Q: A proline sits at the start of a helix in the site on our target, the monooxygenase YcnE. How does the 94-residue minibinder meet it?

Target: MATHMKTTALLKARPGKEGELIALLRSLASNSRSEPGNLRWDLWQDQHDETTFIIDELYSDIDSVQAHRATPHFRNYTSRINELATRTAVTSRPLDVVS

Starting binder: SEKLTVRKIFAFKSRLGGKEIKVIIVLFTDSKGNKYALFLEYAKGKIKYFLVTLSNSDDISKIKVKEITADEARDVLSRMGLSFEKVAKILINQ

Predicted complex (target, then binder):
């Protein structure tokens, strides 16, 4: 069994860019969910700060993460994201997970 | 020429700008363990080929993408013992 990999991203929209950011993230979500190795791609918004977002991603293995990063929808996202938001992301292996 | 090791072959559909594109990705490594993808994009009867240099870093600026010719893509595949035909056969049998 290959090891599942999680990517967690924290995004903070630049002033006035929330609408463009959400549109970009919704497009990335739908395309990412079509990838054979994607198990989850969920977009969350901070309950109190409408400019702060969490992306919760899960992939079947590290190769699936690398495939995701090679996709045209990922390239479209990376070409636009820095103008729309700050981004911090971590890709993690399971340390102590229930499922 | 340098031998390349195939890791995985993926096929799926992506939708950008209201248009569906069909995608084939061949993940591979070189003899030093560097990670790459050969990416084939099919839309409206045209195929584009890209070589993607990948990284273990979460820093997305380290991912490099270069459009290449069909001949260059064919050469990369041959270094993995593959061809466009063999890739198609593998995907059909998955």
């Amino acid at each position: 069994m290959a090891t599942h990999m999680k990517t967690t991203a924290l995004l903070k929209a630049r002033p006035g860019k929330e609408g463009e950011l959400i549109a970009l993230l919704r497009s990335l979500a739908s395309n990412s969910r079509s990838e054979p190795g994607n198990l989850r791609w969920d977009l969350w918004q901070d309950q109190h700060d409408e400019t702060t977002f969490i992306i919760d991603e899960l992939y079947s293995d590290i190769d699936s993460v690398q495939a995701h990063r090679a996709t045209p929808h990922f390239r479209n996202y990376t070409s636009r994201i820095n103008e729309l938001a700050t981004r911090t992301a971590v890709t993690s292996r399971p340390l102590d997970v229930v499922s | 020429s340098e031998k390349l090791t195939v890791r995985k072959i993926f096929a799926f559909k992506s939708r950008l700008g209201g248009k569906e594109i069909k995608v084939i990705i061949v993940l591979f490594t070189d003899s030093k363990g560097n990670k790459y993808a050969l990416f084939l994009e099919y839309a409206k009867g045209k195929i584009k080929y890209f070589l993607v240099t990948l990284s273990n870093s979460d820093d997305i600026s380290k991912i490099k993408v270069k459009e290449i010719t069909a001949d260059e893509a064919r050469d990369v595949l041959s270094r993995m013992g593959l061809s466009f035909e063999k890739v198609a056969k593998i995907l059909i049998n998955q």

A: All structures and binding effects here are model predictions, not experimental findings. That proline, target P72, touches binder L16, V23 and F39. The binder's strands also cover target P36, A67 and A70, while binder R7, K8 and D58 form salt bridges with target D63, D61 and R69, respectively.

Q: Call the best binder so far the baseline. Would swapping it for the K35P design improve binding?

A: Yes, a predicted improvement, and K35P is carried forward. Lysine and proline alike only graze target Q66 from the third strand. Binder F10 gains target D63, while binder F12 and L16 lose contact around target H73. These shifts don't explain the gain.

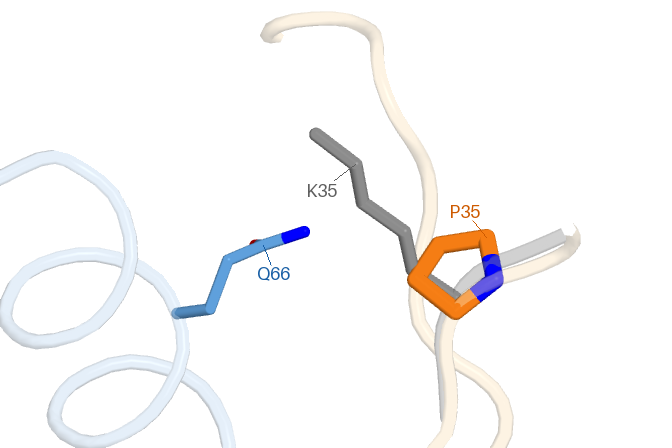
Binder K35P near target Q66, with the old side chain gray, the new one orange and the target blue. Only one of the repeated predictions is pictured each time, with dashes for its possible hydrogen bonds; the discussion ignores those that don't recur across predictions.

Q: If the F10Q design were built, would it beat the baseline?

A: Probably not; they are predicted to be even. On the first strand, phenylalanine lies against target P36, D63, S64 and A67. Glutamine keeps only P36, so the ring's broader coverage seems dispensable here.

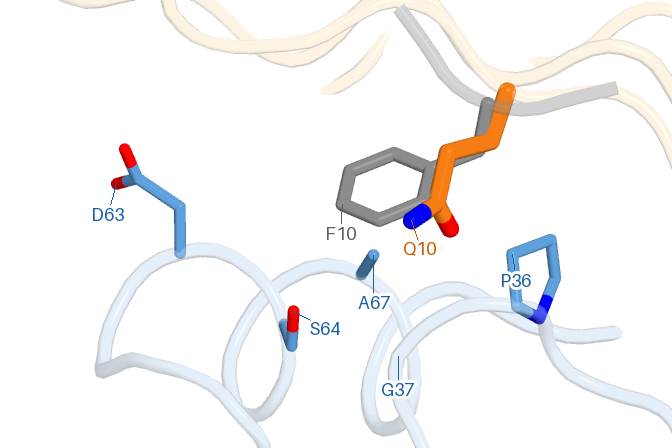
Binder F10Q with target P36, D63, S64 and A67.

Q: Is K8Y+F12Y+I60E favourable for binding?

A: No, it is predicted to be unfavourable. Binder Y8 loses the salt bridge to target D61, and binder Y12 trades target E35 for S34 and H73. In the binder's loop, E60 pairs with target R87 but leaves T78, and nearby hydrogen bonds to target R69 and the T91 backbone disappear. No single edit can be blamed.

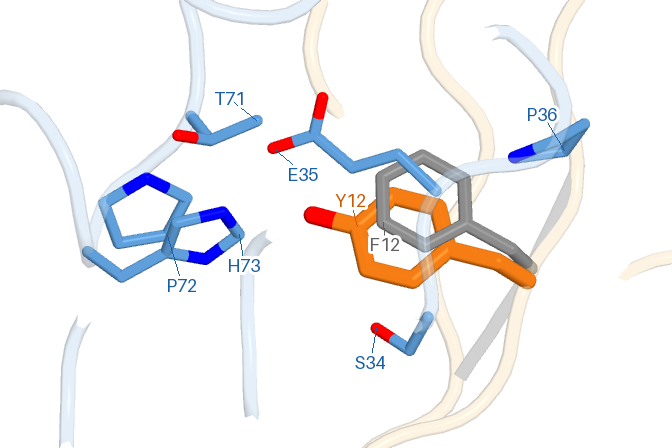
Binder F12Y with target S34, E35, P36 and H73.

Q: How does F10K+L27H+F39Y rate?

A: Most likely harmful, by the predictions. Binder K10 gains a salt bridge to target E35 and hydrogen bonds to the target backbone, and binder Y39 still meets target P72. Binder H27, on the second strand, loses target A67. Partly burying these polar groups may cost more than the new bonds repay.

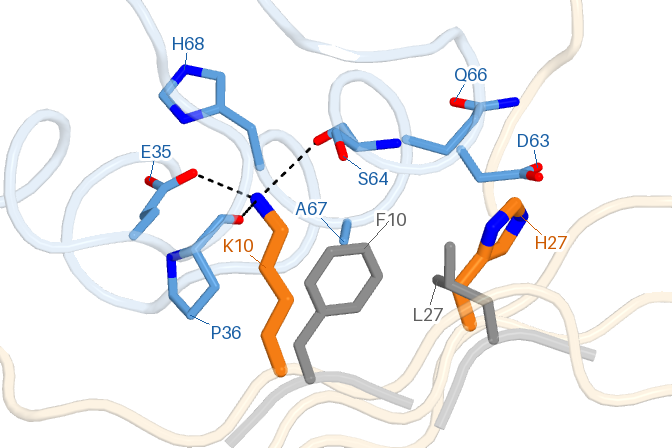
Binder F10K+L27H with target E35, P36, D63, S64, Q66 and A67.

Q: Would switching to S14I improve on the baseline?

A: Yes, an improvement is predicted, and S14I joins the baseline. This first-strand serine only skims target N31, S34 and H73. Isoleucine settles against target N31, P72 and H73, plausibly giving the proline and histidine rings a nonpolar surface to lean on.

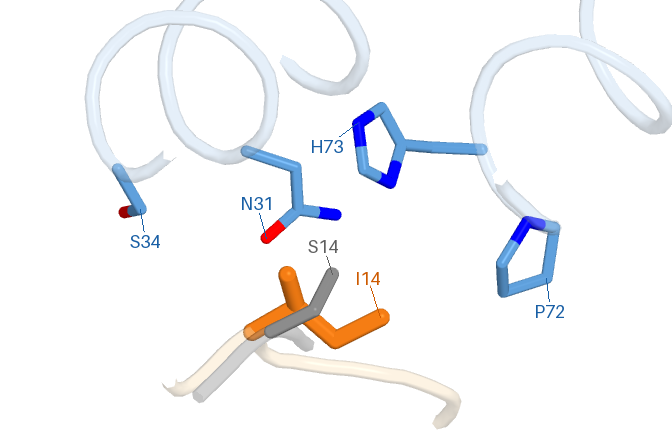
Binder S14I with target N31, S34, P72 and H73.

Q: Assuming R7E+I14R+D58L were built, would it bind better?

A: Probably not; it is expected to fall short. Binder E7 puts a like charge beside target D63, replacing a salt bridge. Binder R14 keeps target P72 but loses N31 and H73. Binder L58 touches target T91 but cannot hydrogen-bond to it or pair with target R69. Any of these could contribute.

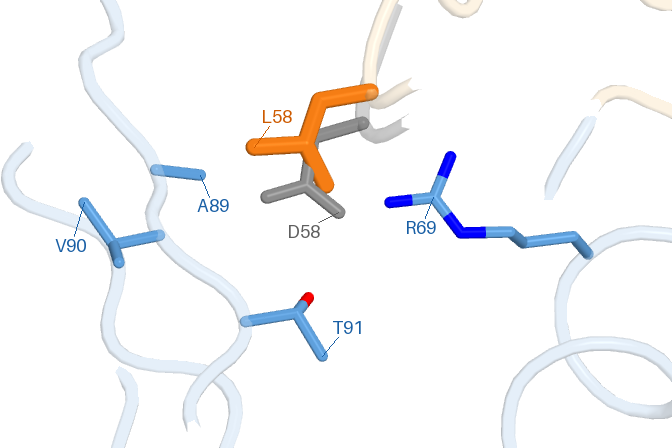
Binder D58L with target R69, A89, V90 and T91.

Q: Could you say whether K13H is favourable?

A: It is predicted to be neutral. The first-strand lysine hardly reaches target S34. With histidine, a backbone hydrogen bond forms there, without evident benefit.

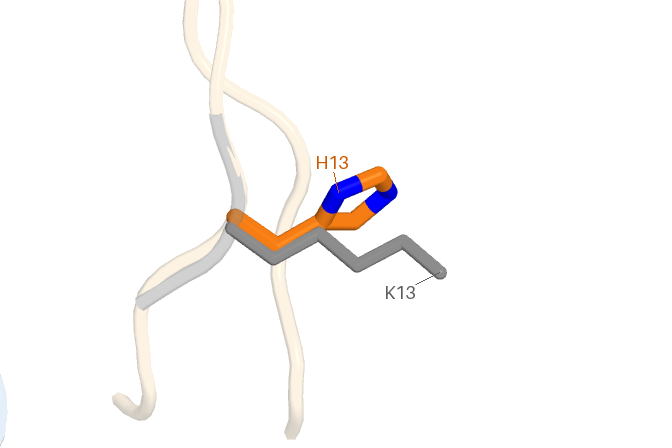
Binder K13H, with no target residue close enough to draw.

Q: Rate L27V+F39A+A88V as a change to binding.

A: Most likely beneficial, as modelled, and all three edits enter the baseline. Binder V27 keeps target Q66 and A67 while releasing D63. Binder A39 gives up target P72 and only brushes A70. Binder position 88, in a helix, has no lasting target contact either way. Meanwhile, binder F12 gains target S34, T71 and H73. Smaller side chains may let the sheet settle differently, but no edit is tested alone.

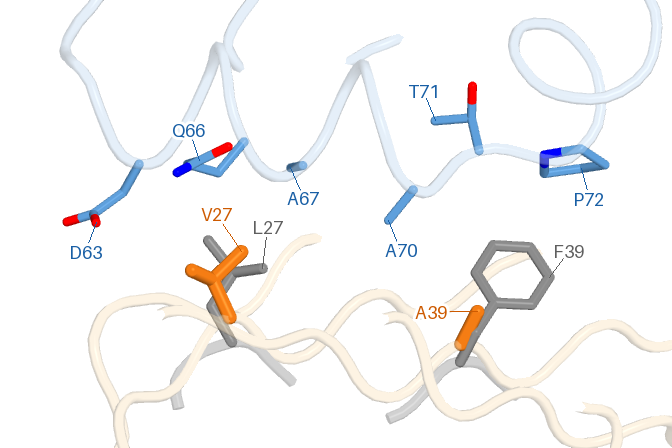
Binder L27V+F39A with target D63, Q66, A67, A70 and P72.

Q: Would trading the baseline for A11M help?

A: No, the predicted change is lateral. Methionine, like alanine, scarcely reaches target P36 from this first-strand position, so its length adds little.

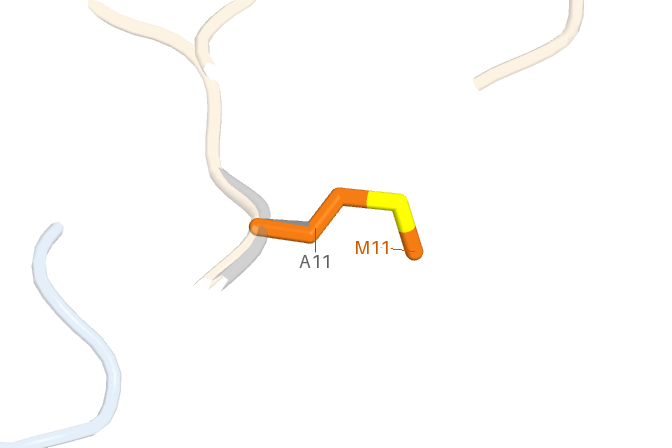
Binder A11M, with no target residue near enough to show.

Q: Would a K8S+F12G+E41Y design beat the baseline?

A: Probably not; it is predicted to bind less well. Glycine removes binder F12's contacts with target S34, E35, P36, T71 and H73, and may loosen the strand. Binder S8 loses the salt bridge to target D61. Binder Y41 loses the one to target R75, though it hydrogen-bonds to the target A70 backbone. The missing ring is a plausible cause, but is not isolated.

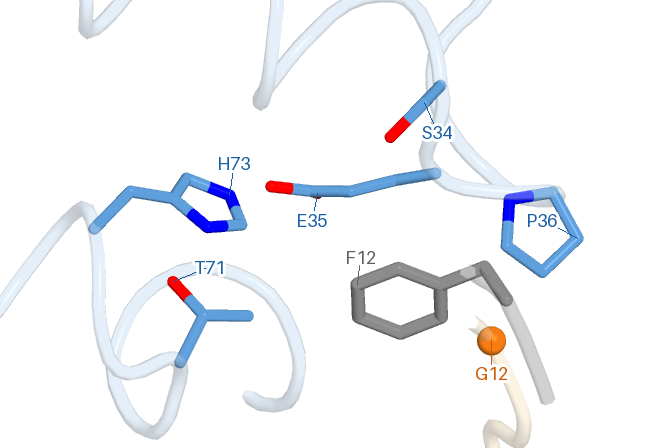
Binder F12G with target S34, E35, P36, T71 and H73.

Q: Is L16E a favourable edit?

A: Neither favourable nor harmful, in the predictions. Leucine rests against target P72 and N76, whereas glutamate only skirts target N31, P72 and H73. The leucine's packing appears to be expendable.

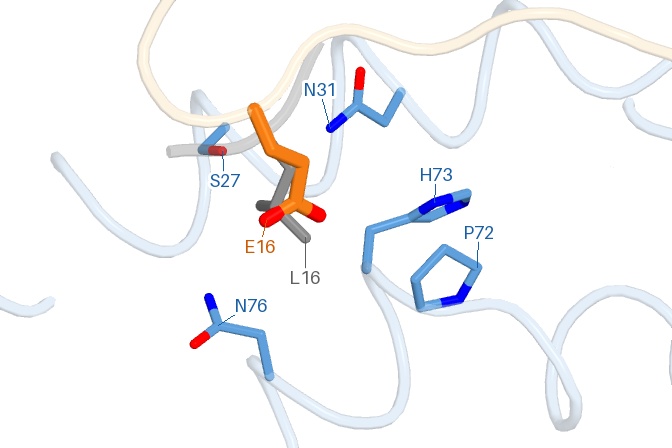
Binder L16E with target N31, P72, H73 and N76.

Q: How would you rate R7K?

A: Most likely neutral, as computed. Lysine still touches target D63 but loses arginine's salt bridge to it. That bridge seems optional, at least while the positive charge remains.

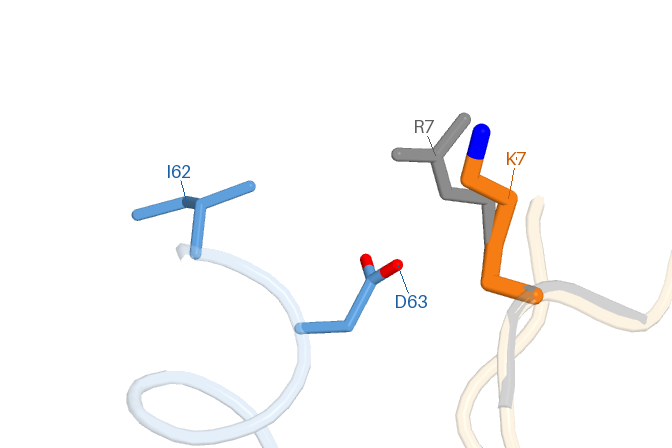
Binder R7K with target I62 and D63.

Q: Would replacing the baseline with K8M improve binding?

A: No, it is modelled as a sideways move. Methionine keeps contact with target D63 and drops the salt bridge to target D61. This suggests that losing the bridge does not alone explain the setbacks involving K8Y and K8S.

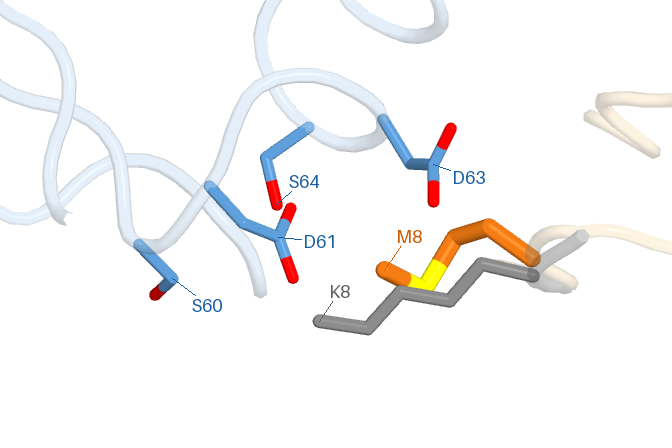
Binder K8M with target D61, D63 and S64.

Q: If built, would I14T outperform the baseline?

A: Probably not; they are expected to be level. Threonine exchanges isoleucine's packing against target N31, P72 and H73 for hydrogen bonds to N31 and H73. Those polar contacts may make up for the lost surface.

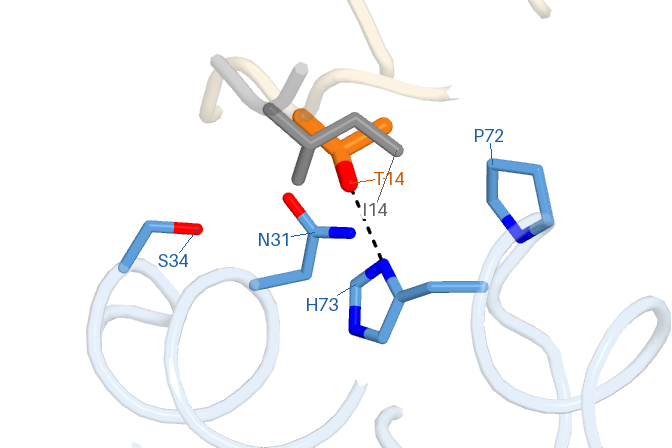
Binder I14T with target N31, S34, P72 and H73.

Q: Does I63L favour binding?

A: The prediction is neutral. This loop residue stays against target R69 and, as leucine, also reaches target F74. The similar hydrophobic side chains seem interchangeable.

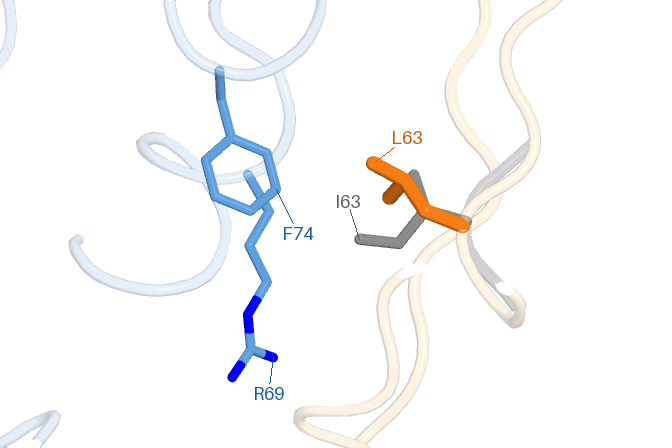
Binder I63L with target R69 and F74.

Q: Rate E41Q as an edit.

A: Most likely neutral for predicted binding. On the third strand, glutamine keeps contact with target P72 and replaces the salt bridge to target R75 with a hydrogen bond, which apparently suffices.

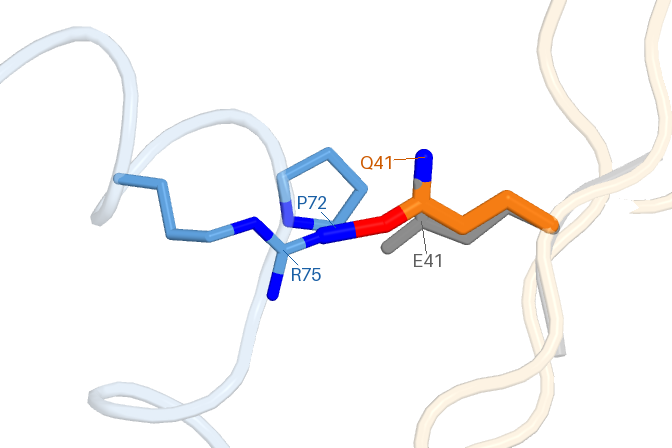
Binder E41Q with target P72 and R75.

Q: Would swapping in I14S improve the baseline?

A: No, a lateral change is predicted. Serine gives up isoleucine's packing but hydrogen-bonds to target N31 and H73, which it only skimmed before S14I. The intervening edits may have positioned it better, so isoleucine's earlier advantage seems to depend on context.

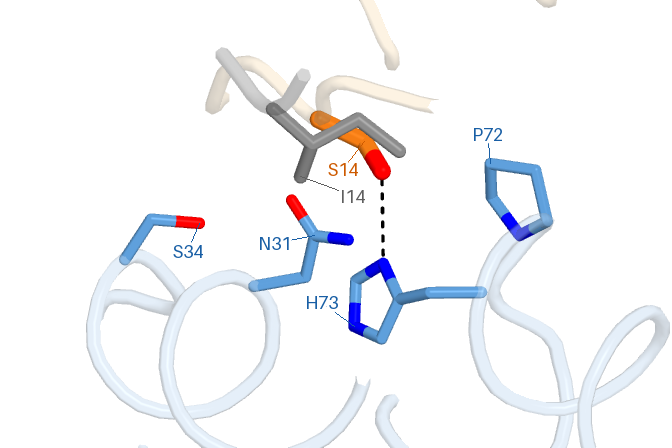
Binder I14S with target N31, S34, P72 and H73.

Q: Which design is best overall?

A: The one carrying S14I+L27V+K35P+F39A+A88V. It is predicted to bind far better than the start, with a confidently modelled interface.

Final binder: SEKLTVRKIFAFKIRLGGKEIKVIIVVFTDSKGNPYALALEYAKGKIKYFLVTLSNSDDISKIKVKEITADEARDVLSRMGLSFEKVVKILINQ

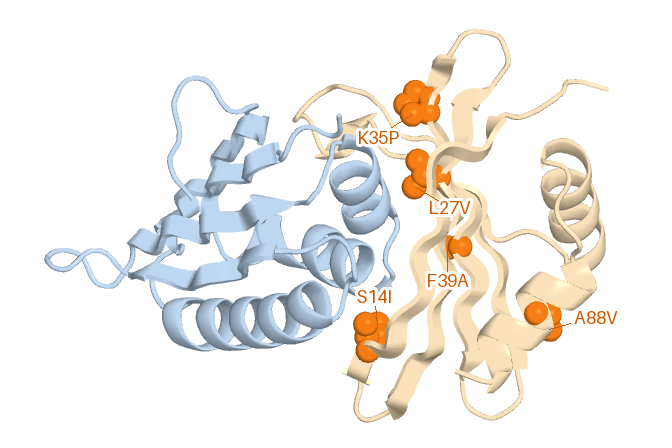
The whole final complex, with the target pale blue, the binder pale orange and side chains that differ from the start as orange spheres.

Q: What does this target want from a binder?

A: The predictions favour a largely nonpolar sheet face over target P36, A67, A70, P72 and H73. In the best design, aromatic binder F12 spans target P36 and H73, and binder I14 meets target N31, P72 and H73, though a small hydroxyl side chain serves equally in that setting. Compact residues at binder 27 and 39 are favoured as a set with A88V, and proline at binder 35 helps for unclear reasons. In the binder's loop, acidic D58 engages target R69 and T91, while hydrophobic I60 covers target F74 and T78.

Binder positions 7, 8, 10, 11, 13, 16, 41 and 63 each tolerate the single edit tried. The warnings all come from combined edits, so they are tentative: avoid removing the ring at binder 12, placing an acid beside target D63, stripping the charge from binder 58, adding one at binder 60, or making several nonpolar positions on the sheet polar at once.